Mutational analysis of a nanobody designed against a VapC family toxin

The target was a VapC family toxin of a type II toxin-antitoxin system from Algoriphagus.

Target sequence: MRIFFDVNTILDFFLERSPNQSVVNSLFEKLDQGKITGFITISVIQTCSYYLAQAKGTQVTKEIVGIICRKFQLIEGTKMDVMSAVESSHDDIEDAIHFFTCLSNGIQ

Starting nanobody, numbered sequentially along the chain: EVQLVESGGGLVQAGGSLRLSCAASGRIGSGYAIGWFRQAPGKERTFVARIKWSDGDTYYADSVKGRFTISRDNAKNTVYLQMNSLKPEDTAIYYCAAGIEYRGGGLYDYWGQGTQVTVSS

Predicted complex (target, then binder):
Amino acid sequence: MRIFFDVNTILDFFLERSPNQSVVNSLFEKLDQGKITGFITISVIQTCSYYLAQAKGTQVTKEIVGIICRKFQLIEGTKMDVMSAVESSHDDIEDAIHFFTCLSNGIQ
Amino acid sequence: EVQLVESGGGLVQAGGSLRLSCAASGRIGSGYAIGWFRQAPGKERTFVARIKWSDGDTYYADSVKGRFTISRDNAKNTVYLQMNSLKPEDTAIYYCAAGIEYRGGGLYDYWGQGTQVTVSS
Repeated sequence: MRIFFDVNTILDFFLERSPNQSVVNSLFEKLDQGKITGFITISVIQTCSYYLAQAKGTQVTKEIVGIICRKFQLIEGTKMDVMSAVESSHDDIEDAIHFFTCLSNGIQ
Repeated sequence: EVQLVESGGGLVQAGGSLRLSCAASGRIGSGYAIGWFRQAPGKERTFVARIKWSDGDTYYADSVKGRFTISRDNAKNTVYLQMNSLKPEDTAIYYCAAGIEYRGGGLYDYWGQGTQVTVSS
């Protein structure tokens, strides 16, 4: 199973802030077991790093980013993915860019 | 980089006790935990117990709670799993692992080679 992880999912896990924390924890357990393949972008890592550093300090944040990079596969968007998002009828350009980036990398 | 080496596995009769050791080499980050997982033949690897490196906070799987105790020796950079009241269903390869764990979930990126524990009836 191939899953893209967004900022909120990452932060919900590491900051234990979800009203459905057991579901989030189960998702990360499946990733750690290799039952799912997790995909993330550099922009998600950058945004998560900003918030994690404020909550947990720089040293713990470096440890978290390190394990994210070792456990997740990185994907990147292209100029075409951004232009597809611009030309789409989506109102949220950030979500549209993620959507087309996932499509071009074979992720639903 | 962290290297983990397990020891203390063996053959033991049901009701008996065994103590596993996990010697860590290298620097363990303050946000890290060291824990134990086990894998029975033909089954998936499952969580057993972990101890946080910075504060010694422990967490156990329900199946071992009250029978197993995880502890650490900071001077030796070593984590122990004391296994009491062993049952045949505890038979497995036991793996030491290091990672970032949050109650019921975690990401473990350093693994030992495993040590066999066999509990005979």

All structures and binding outcomes described here were predicted by computation, and none was measured.

The first mutant changed glycine 106 to glutamine in CDR3, and computed binding went down. The glycine had made only glancing contact with the target's Phe13, Phe28 and Asp32, and with glutamine the nanobody could not be placed reliably on the target. The loop may have lacked room for a side chain here, or needed a backbone shape that glycine adopts most easily. The starting design remained the baseline.

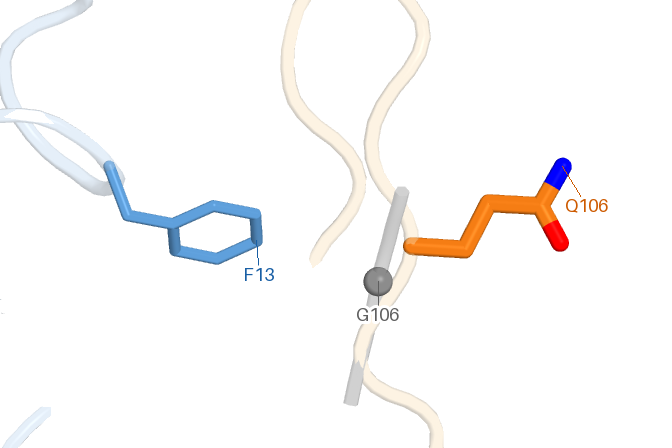
Glycine 106 to glutamine near target Phe13, with the old side chain gray, the new one orange and target residues blue, as in all close-ups. Each close-up shows one of several predicted models, with close polar atoms joined by dashes; some don't hold up in repeat predictions, and the text doesn't count them.

Mutating aspartate 109 to arginine in CDR3 made the modelled interaction much weaker. The aspartate had rested against target Ile67 and formed a salt bridge with target Arg70. The mutant gave no dependable binding arrangement to inspect, but reversing the charge presumably replaced the attraction to Arg70 with repulsion. Asp109 was retained.

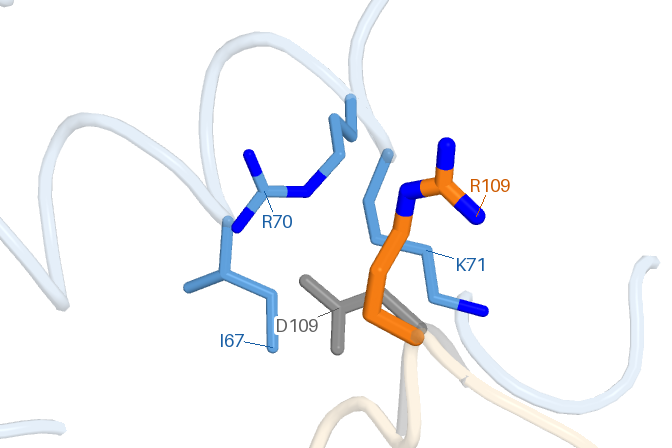
Aspartate 109 to arginine, laid onto the earlier design's pose, with target Ile67, Arg70 and Lys71.

A double mutant, serine 30 to leucine in CDR1 and tyrosine 108 to isoleucine in CDR3, came out ahead in the prediction and became the baseline. Leu30 kept the backbone hydrogen bond to target Glu63 and added packing against target Gln59. Ile108 likewise kept the backbone hydrogen bonds to target Asp32 and Lys71, and it packed against Asp32, a contact that the binder's Leu107 gave up. Both positions thus accepted a new side chain without losing their backbone bonds, although the gain could not be assigned to either alone.

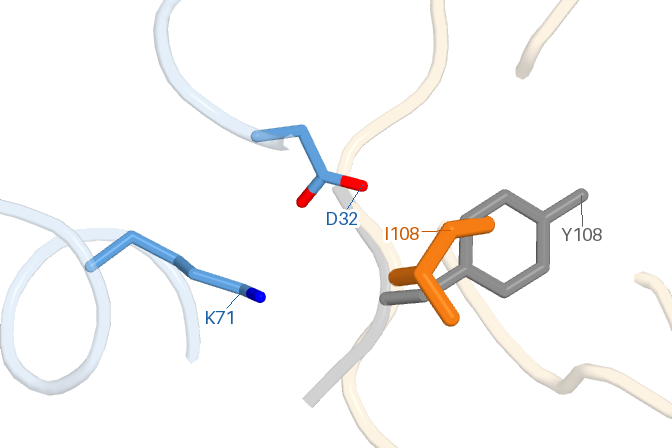
Tyrosine 108 to isoleucine, with target Asp32 and Lys71.

With leucine 30 to arginine in CDR1 and isoleucine 100 to valine in CDR3, predicted affinity was lower, and neither mutation was kept. Arg30 still bonded to target Glu63 through its backbone but lost the packing against Gln59. Ile100 had lain against target Phe14, Glu63, Ile64 and Ile67, and the shorter valine reached the hydrophobic residues but not Glu63. Valine may have filled this patch less completely, though the change at position 30 could also have been responsible.

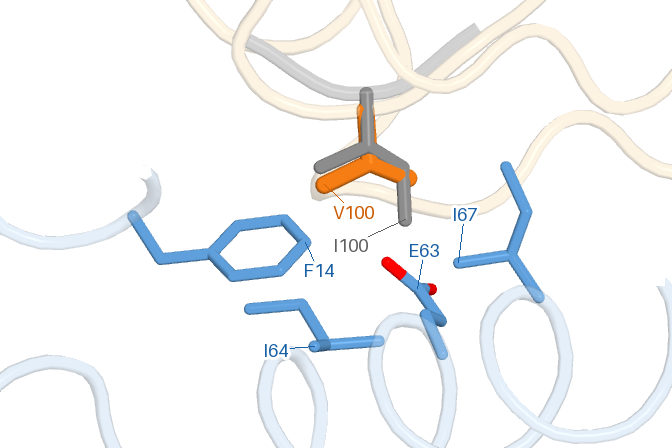
Isoleucine 100 to valine, with target Phe14, Glu63, Ile64 and Ile67.

The mutation of glycine 31 to proline in CDR1 came out behind in the prediction and was dropped. Proline packed against target Val60 and Glu63, but the glycine's backbone hydrogen bond to Glu63 disappeared. Elsewhere in the binder, Tyr32 and Ile100 lost their packing against Glu63, while Asp109 gained packing against target Arg70. Proline has no amide hydrogen to donate and restricts the backbone, and its added contacts probably did not make up for the missing bond.

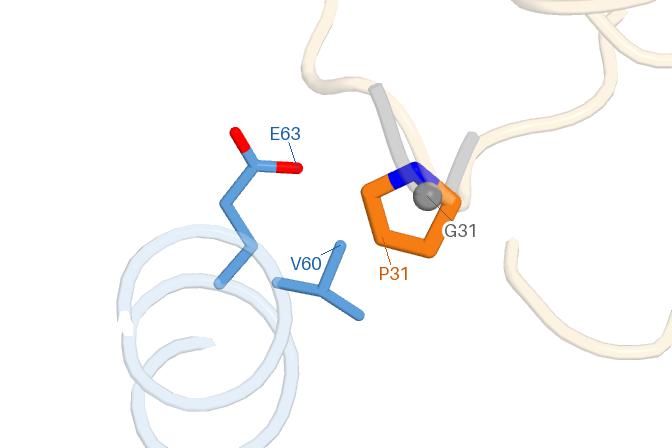
Glycine 31 to proline, with target Val60 and Glu63.

Changing glycine 105 to phenylalanine in CDR3 lowered predicted affinity, leaving the baseline as it was. The glycine had only brushed target Glu29, and the position of the mutant on the target was uncertain. A large aromatic ring is a poor partner for a carboxylate, and replacing glycine may also have disturbed the shape of this flexible stretch.

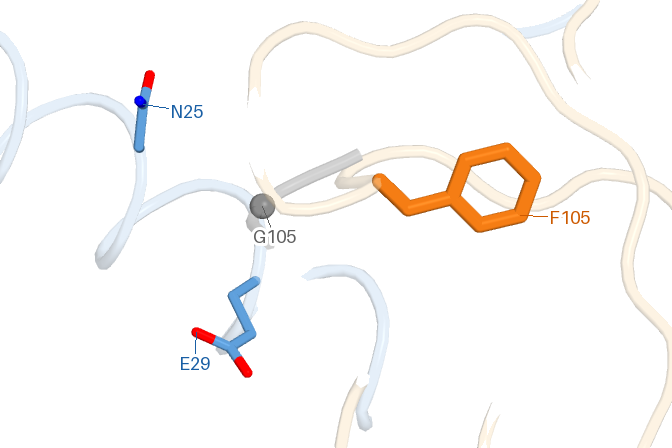
Glycine 105 to phenylalanine, laid onto the earlier design's pose, with target Asn25 and Glu29.

The next mutant took glycine 106 to tyrosine, and the modelled interaction got weaker. In principle a ring might have built on the glycine's faint contacts with target Phe13 and Phe28, next to Asp32, but no well-defined complex emerged. Since both glutamine and tyrosine had fallen behind here, the likelier need was for glycine's small size or backbone freedom. Gly106 stayed.

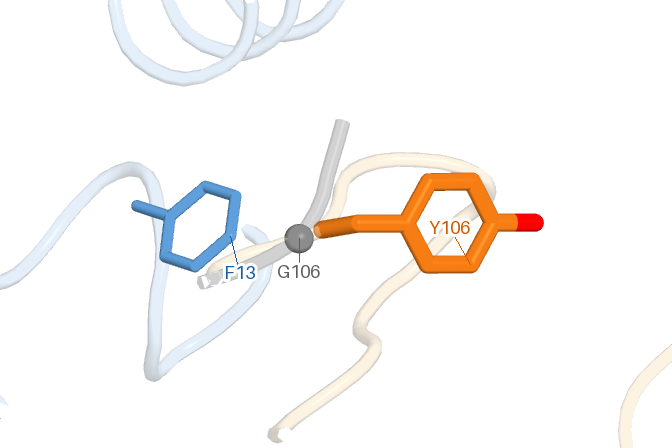
Glycine 106 to tyrosine, with target Phe13.

When tyrosine 32 to asparagine in CDR1 was combined with leucine 107 to phenylalanine in CDR3, computed binding went down sharply, and both were discarded. In the baseline, Tyr32 had packed against target Glu63, and Leu107 against target Phe28 and Ile67. The mutant complex was too uncertain for its contacts to be read. The rigid phenylalanine may have fitted the leucine's hydrophobic site poorly, or asparagine may have been too small to stand in for tyrosine.

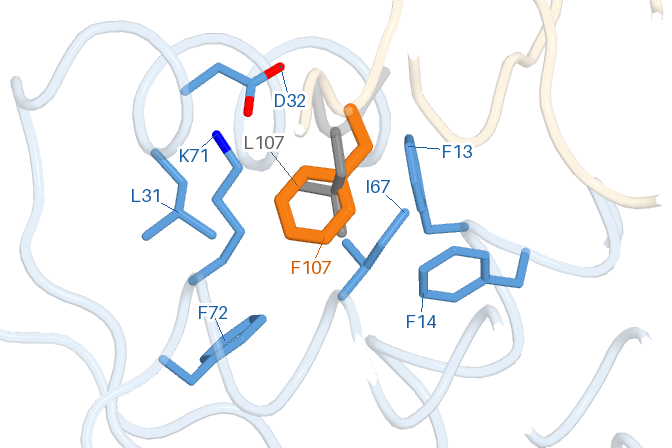
Leucine 107 to phenylalanine, with target Phe13, Phe14, Leu31, Asp32, Ile67, Lys71 and Phe72.

With glutamate 101 to phenylalanine in CDR3, predicted affinity was much higher, and this mutant became the baseline. Glu101 had sat close to target Glu16, bringing like charges together. Phe101 formed no persistent contact with the target, and the binder's Tyr32 and Ile100 even lost their packing against target Glu63. The gain therefore most plausibly came from relieving the repulsion. No other replacement was tried here, so it was unclear whether the aromatic ring itself mattered.

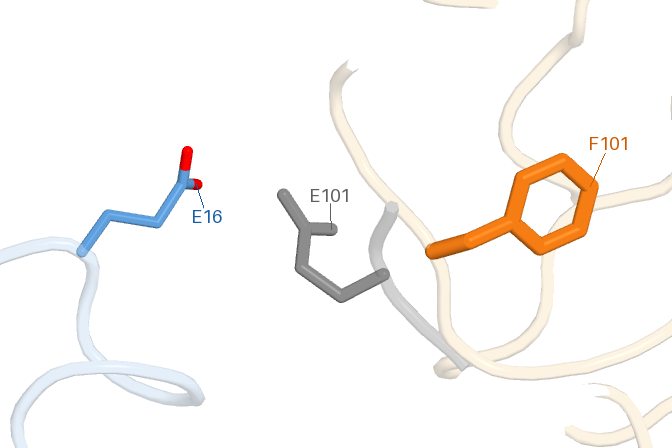
Glutamate 101 to phenylalanine, with target Glu16.

Mutating isoleucine 100 to leucine weakened the modelled interaction, so isoleucine was kept. Leucine touched the same target residues, Phe14, Ile64 and Ile67, and the binder's Arg103 gained a salt bridge with target Glu16. These contacts did not explain the decline. The two side chains differ in where they branch, and the shape of isoleucine may simply have matched this hydrophobic patch better.

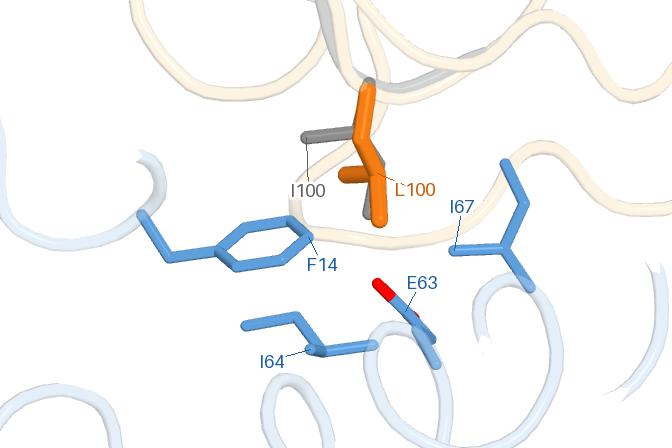
Isoleucine 100 to leucine, with target Phe14, Glu63, Ile64 and Ile67.

The mutant carrying glycine 104 to arginine in CDR3 came out far behind in the prediction and was set aside. Like the glycine, the arginine scarcely reached target Glu29, so its charge earned no salt bridge. The binder's Tyr102 picked up packing against target Gln21 and Asn25, while its Leu107 lost packing against target Lys71. These shifts on either side of the mutation suggested that replacing the glycine had rearranged the loop unfavorably.

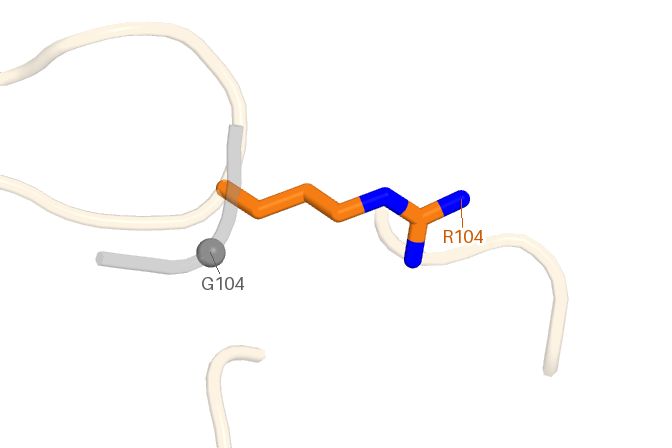
Glycine 104 to arginine, with no target residue near enough to be drawn.

Pairing leucine 30 to serine, a return to the starting residue, with isoleucine 108 to threonine made computed binding go up, and both entered the baseline. Leu30 had by then ceased to pack against target Gln59, and serine preserved its backbone hydrogen bond to target Glu63. Thr108 kept the backbone bonds to target Asp32 and Lys71 and replaced packing against Asp32 with a further hydrogen bond. In addition, the binder's Gly105 and framework Arg45 gained backbone hydrogen bonds to target Glu29 and Gln33, respectively, and its Arg103 formed a salt bridge with target Glu16. A hydroxyl suits a carboxylate better than a hydrocarbon does, which made threonine a plausible contributor, but the two mutations were not tested separately.

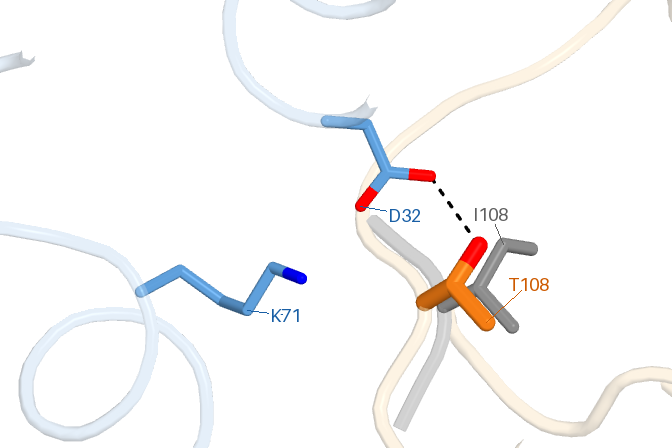
Isoleucine 108 to threonine, with target Asp32 and Lys71.

For isoleucine 100 to valine together with leucine 107 to tyrosine, both in CDR3, predicted affinity was much lower. Ile100 had covered target Phe14, Ile64 and Ile67, and Leu107 had covered target Phe28, Ile67 and Lys71. No trustworthy placement was found for the mutant. Shrinking one side chain while making the other larger and more polar probably spoiled the fit around Ile67, although the share of each was unknown. The baseline was unchanged.

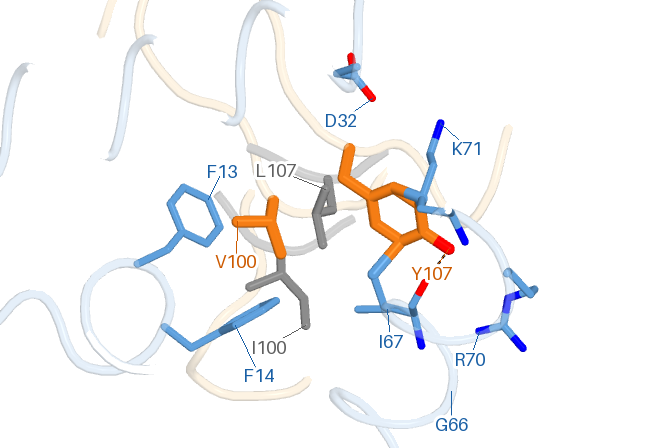
Leucine 107 to tyrosine and isoleucine 100 to valine, with target Phe13, Phe14, Asp32, Gly66, Ile67, Arg70 and Lys71.

Another mutant combined glycine 29 to asparagine in CDR1 with glycine 105 to leucine in CDR3, and the modelled interaction got much weaker. Asn29 packed against target Glu63, which the glycine had only grazed, and the binder's Ser30 gained a further hydrogen bond to that residue. Leu105 packed against target Asn25 and Glu29 but lost the backbone bond to Glu29. The bond from binder Arg45 to target Gln33 also disappeared, as did the packing of binder Leu107 against target Lys71. The losses apparently outweighed the additions, though neither mutation could be singled out, and neither was carried forward.

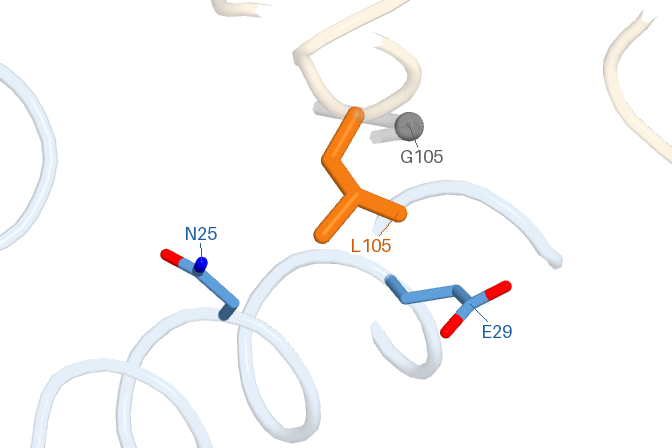
Glycine 105 to leucine, with target Asn25 and Glu29.

After the mutation of arginine 103 to phenylalanine in CDR3, computed binding went down steeply, and arginine was retained. The ring lay against target Glu16, Gln21 and Asn25, but the salt bridge to Glu16 was gone, along with the backbone bond from binder Gly105 to target Glu29. This polar part of the target seemed to prefer a complementary charge to nonpolar packing, in line with the earlier benefit of removing a negative charge near Glu16.

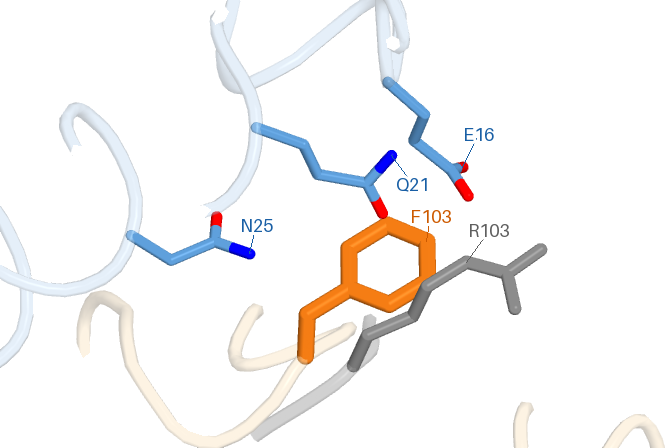
Arginine 103 to phenylalanine, with target Glu16, Gln21 and Asn25.

Changing glycine 105 to arginine gave a mutant that came out far behind in the prediction and was not adopted. Arg105 packed against target Asn25 and Glu29 and even formed a salt bridge with Glu29. However, the backbone hydrogen bond to Glu29 was lost, together with that from binder Arg45 to target Gln33. Mutants with aromatic, aliphatic and charged residues at position 105 had all fallen behind, suggesting that the loop shape allowed by glycine mattered more than any side-chain contact gained there.

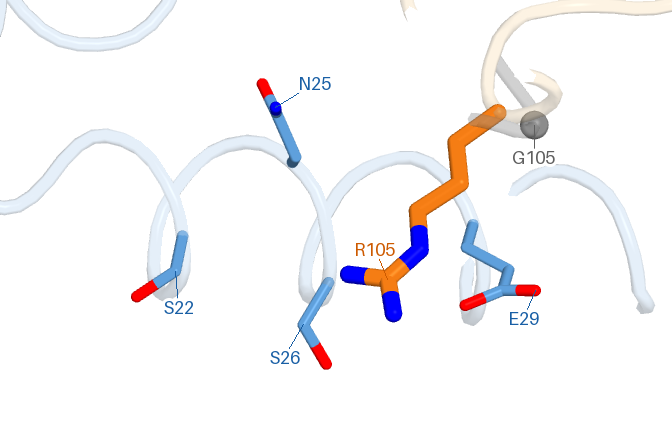
Glycine 105 to arginine, with target Ser22, Asn25, Ser26 and Glu29.

The best design differed from the start by two mutations, glutamate 101 to phenylalanine and tyrosine 108 to threonine. Its predicted affinity was much higher than that of the starting nanobody, and its interface was modelled with confidence.

Final sequence: EVQLVESGGGLVQAGGSLRLSCAASGRIGSGYAIGWFRQAPGKERTFVARIKWSDGDTYYADSVKGRFTISRDNAKNTVYLQMNSLKPEDTAIYYCAAGIFYRGGGLTDYWGQGTQVTVSS

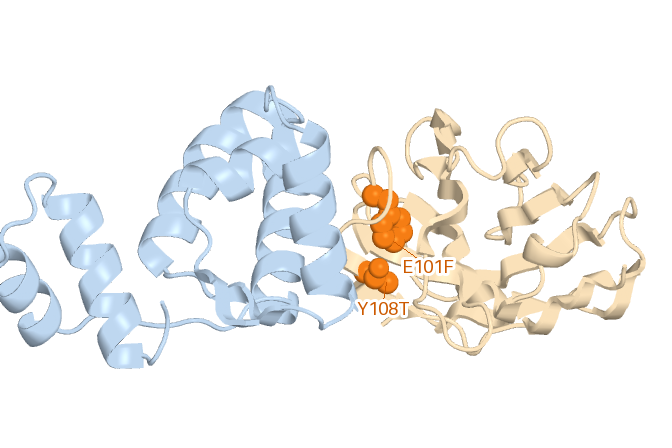
The whole final complex, with the target pale blue, the binder pale orange and the side chains that differ from the start as orange spheres.

Overall, the predictions favored a binder whose CDR3 covered the target's hydrophobic surface with closely fitting side chains: Ile100 on target Phe14, Ile64 and Ile67, Tyr102 on target Phe13 and Phe14, and Leu107 on target Phe28, Ile67 and Lys71. Around this surface they favored complementary charges, with binder Arg103 facing target Glu16 and binder Asp109 facing target Arg70, as well as an uncharged residue at position 101 and a small hydrogen-bonding one at 108, beside target Asp32. Backbone hydrogen bonds joined binder positions 30 and 31 to target Glu63, 45 to Gln33, 105 to Glu29, and 108 to Asp32 and Lys71. The binder's Tyr32 also bonded to target Arg70, and its framework Glu44 paired with target Lys35, although Glu44, Arg45 and Tyr102 were never varied.

The predictions disfavored like charges near target Glu16 or Arg70, proline at binder position 31, and every mutant that altered Ile100 or enlarged Leu107. They also consistently favored keeping the binder's glycines at 104 to 106, even where a larger residue made new contacts with the target.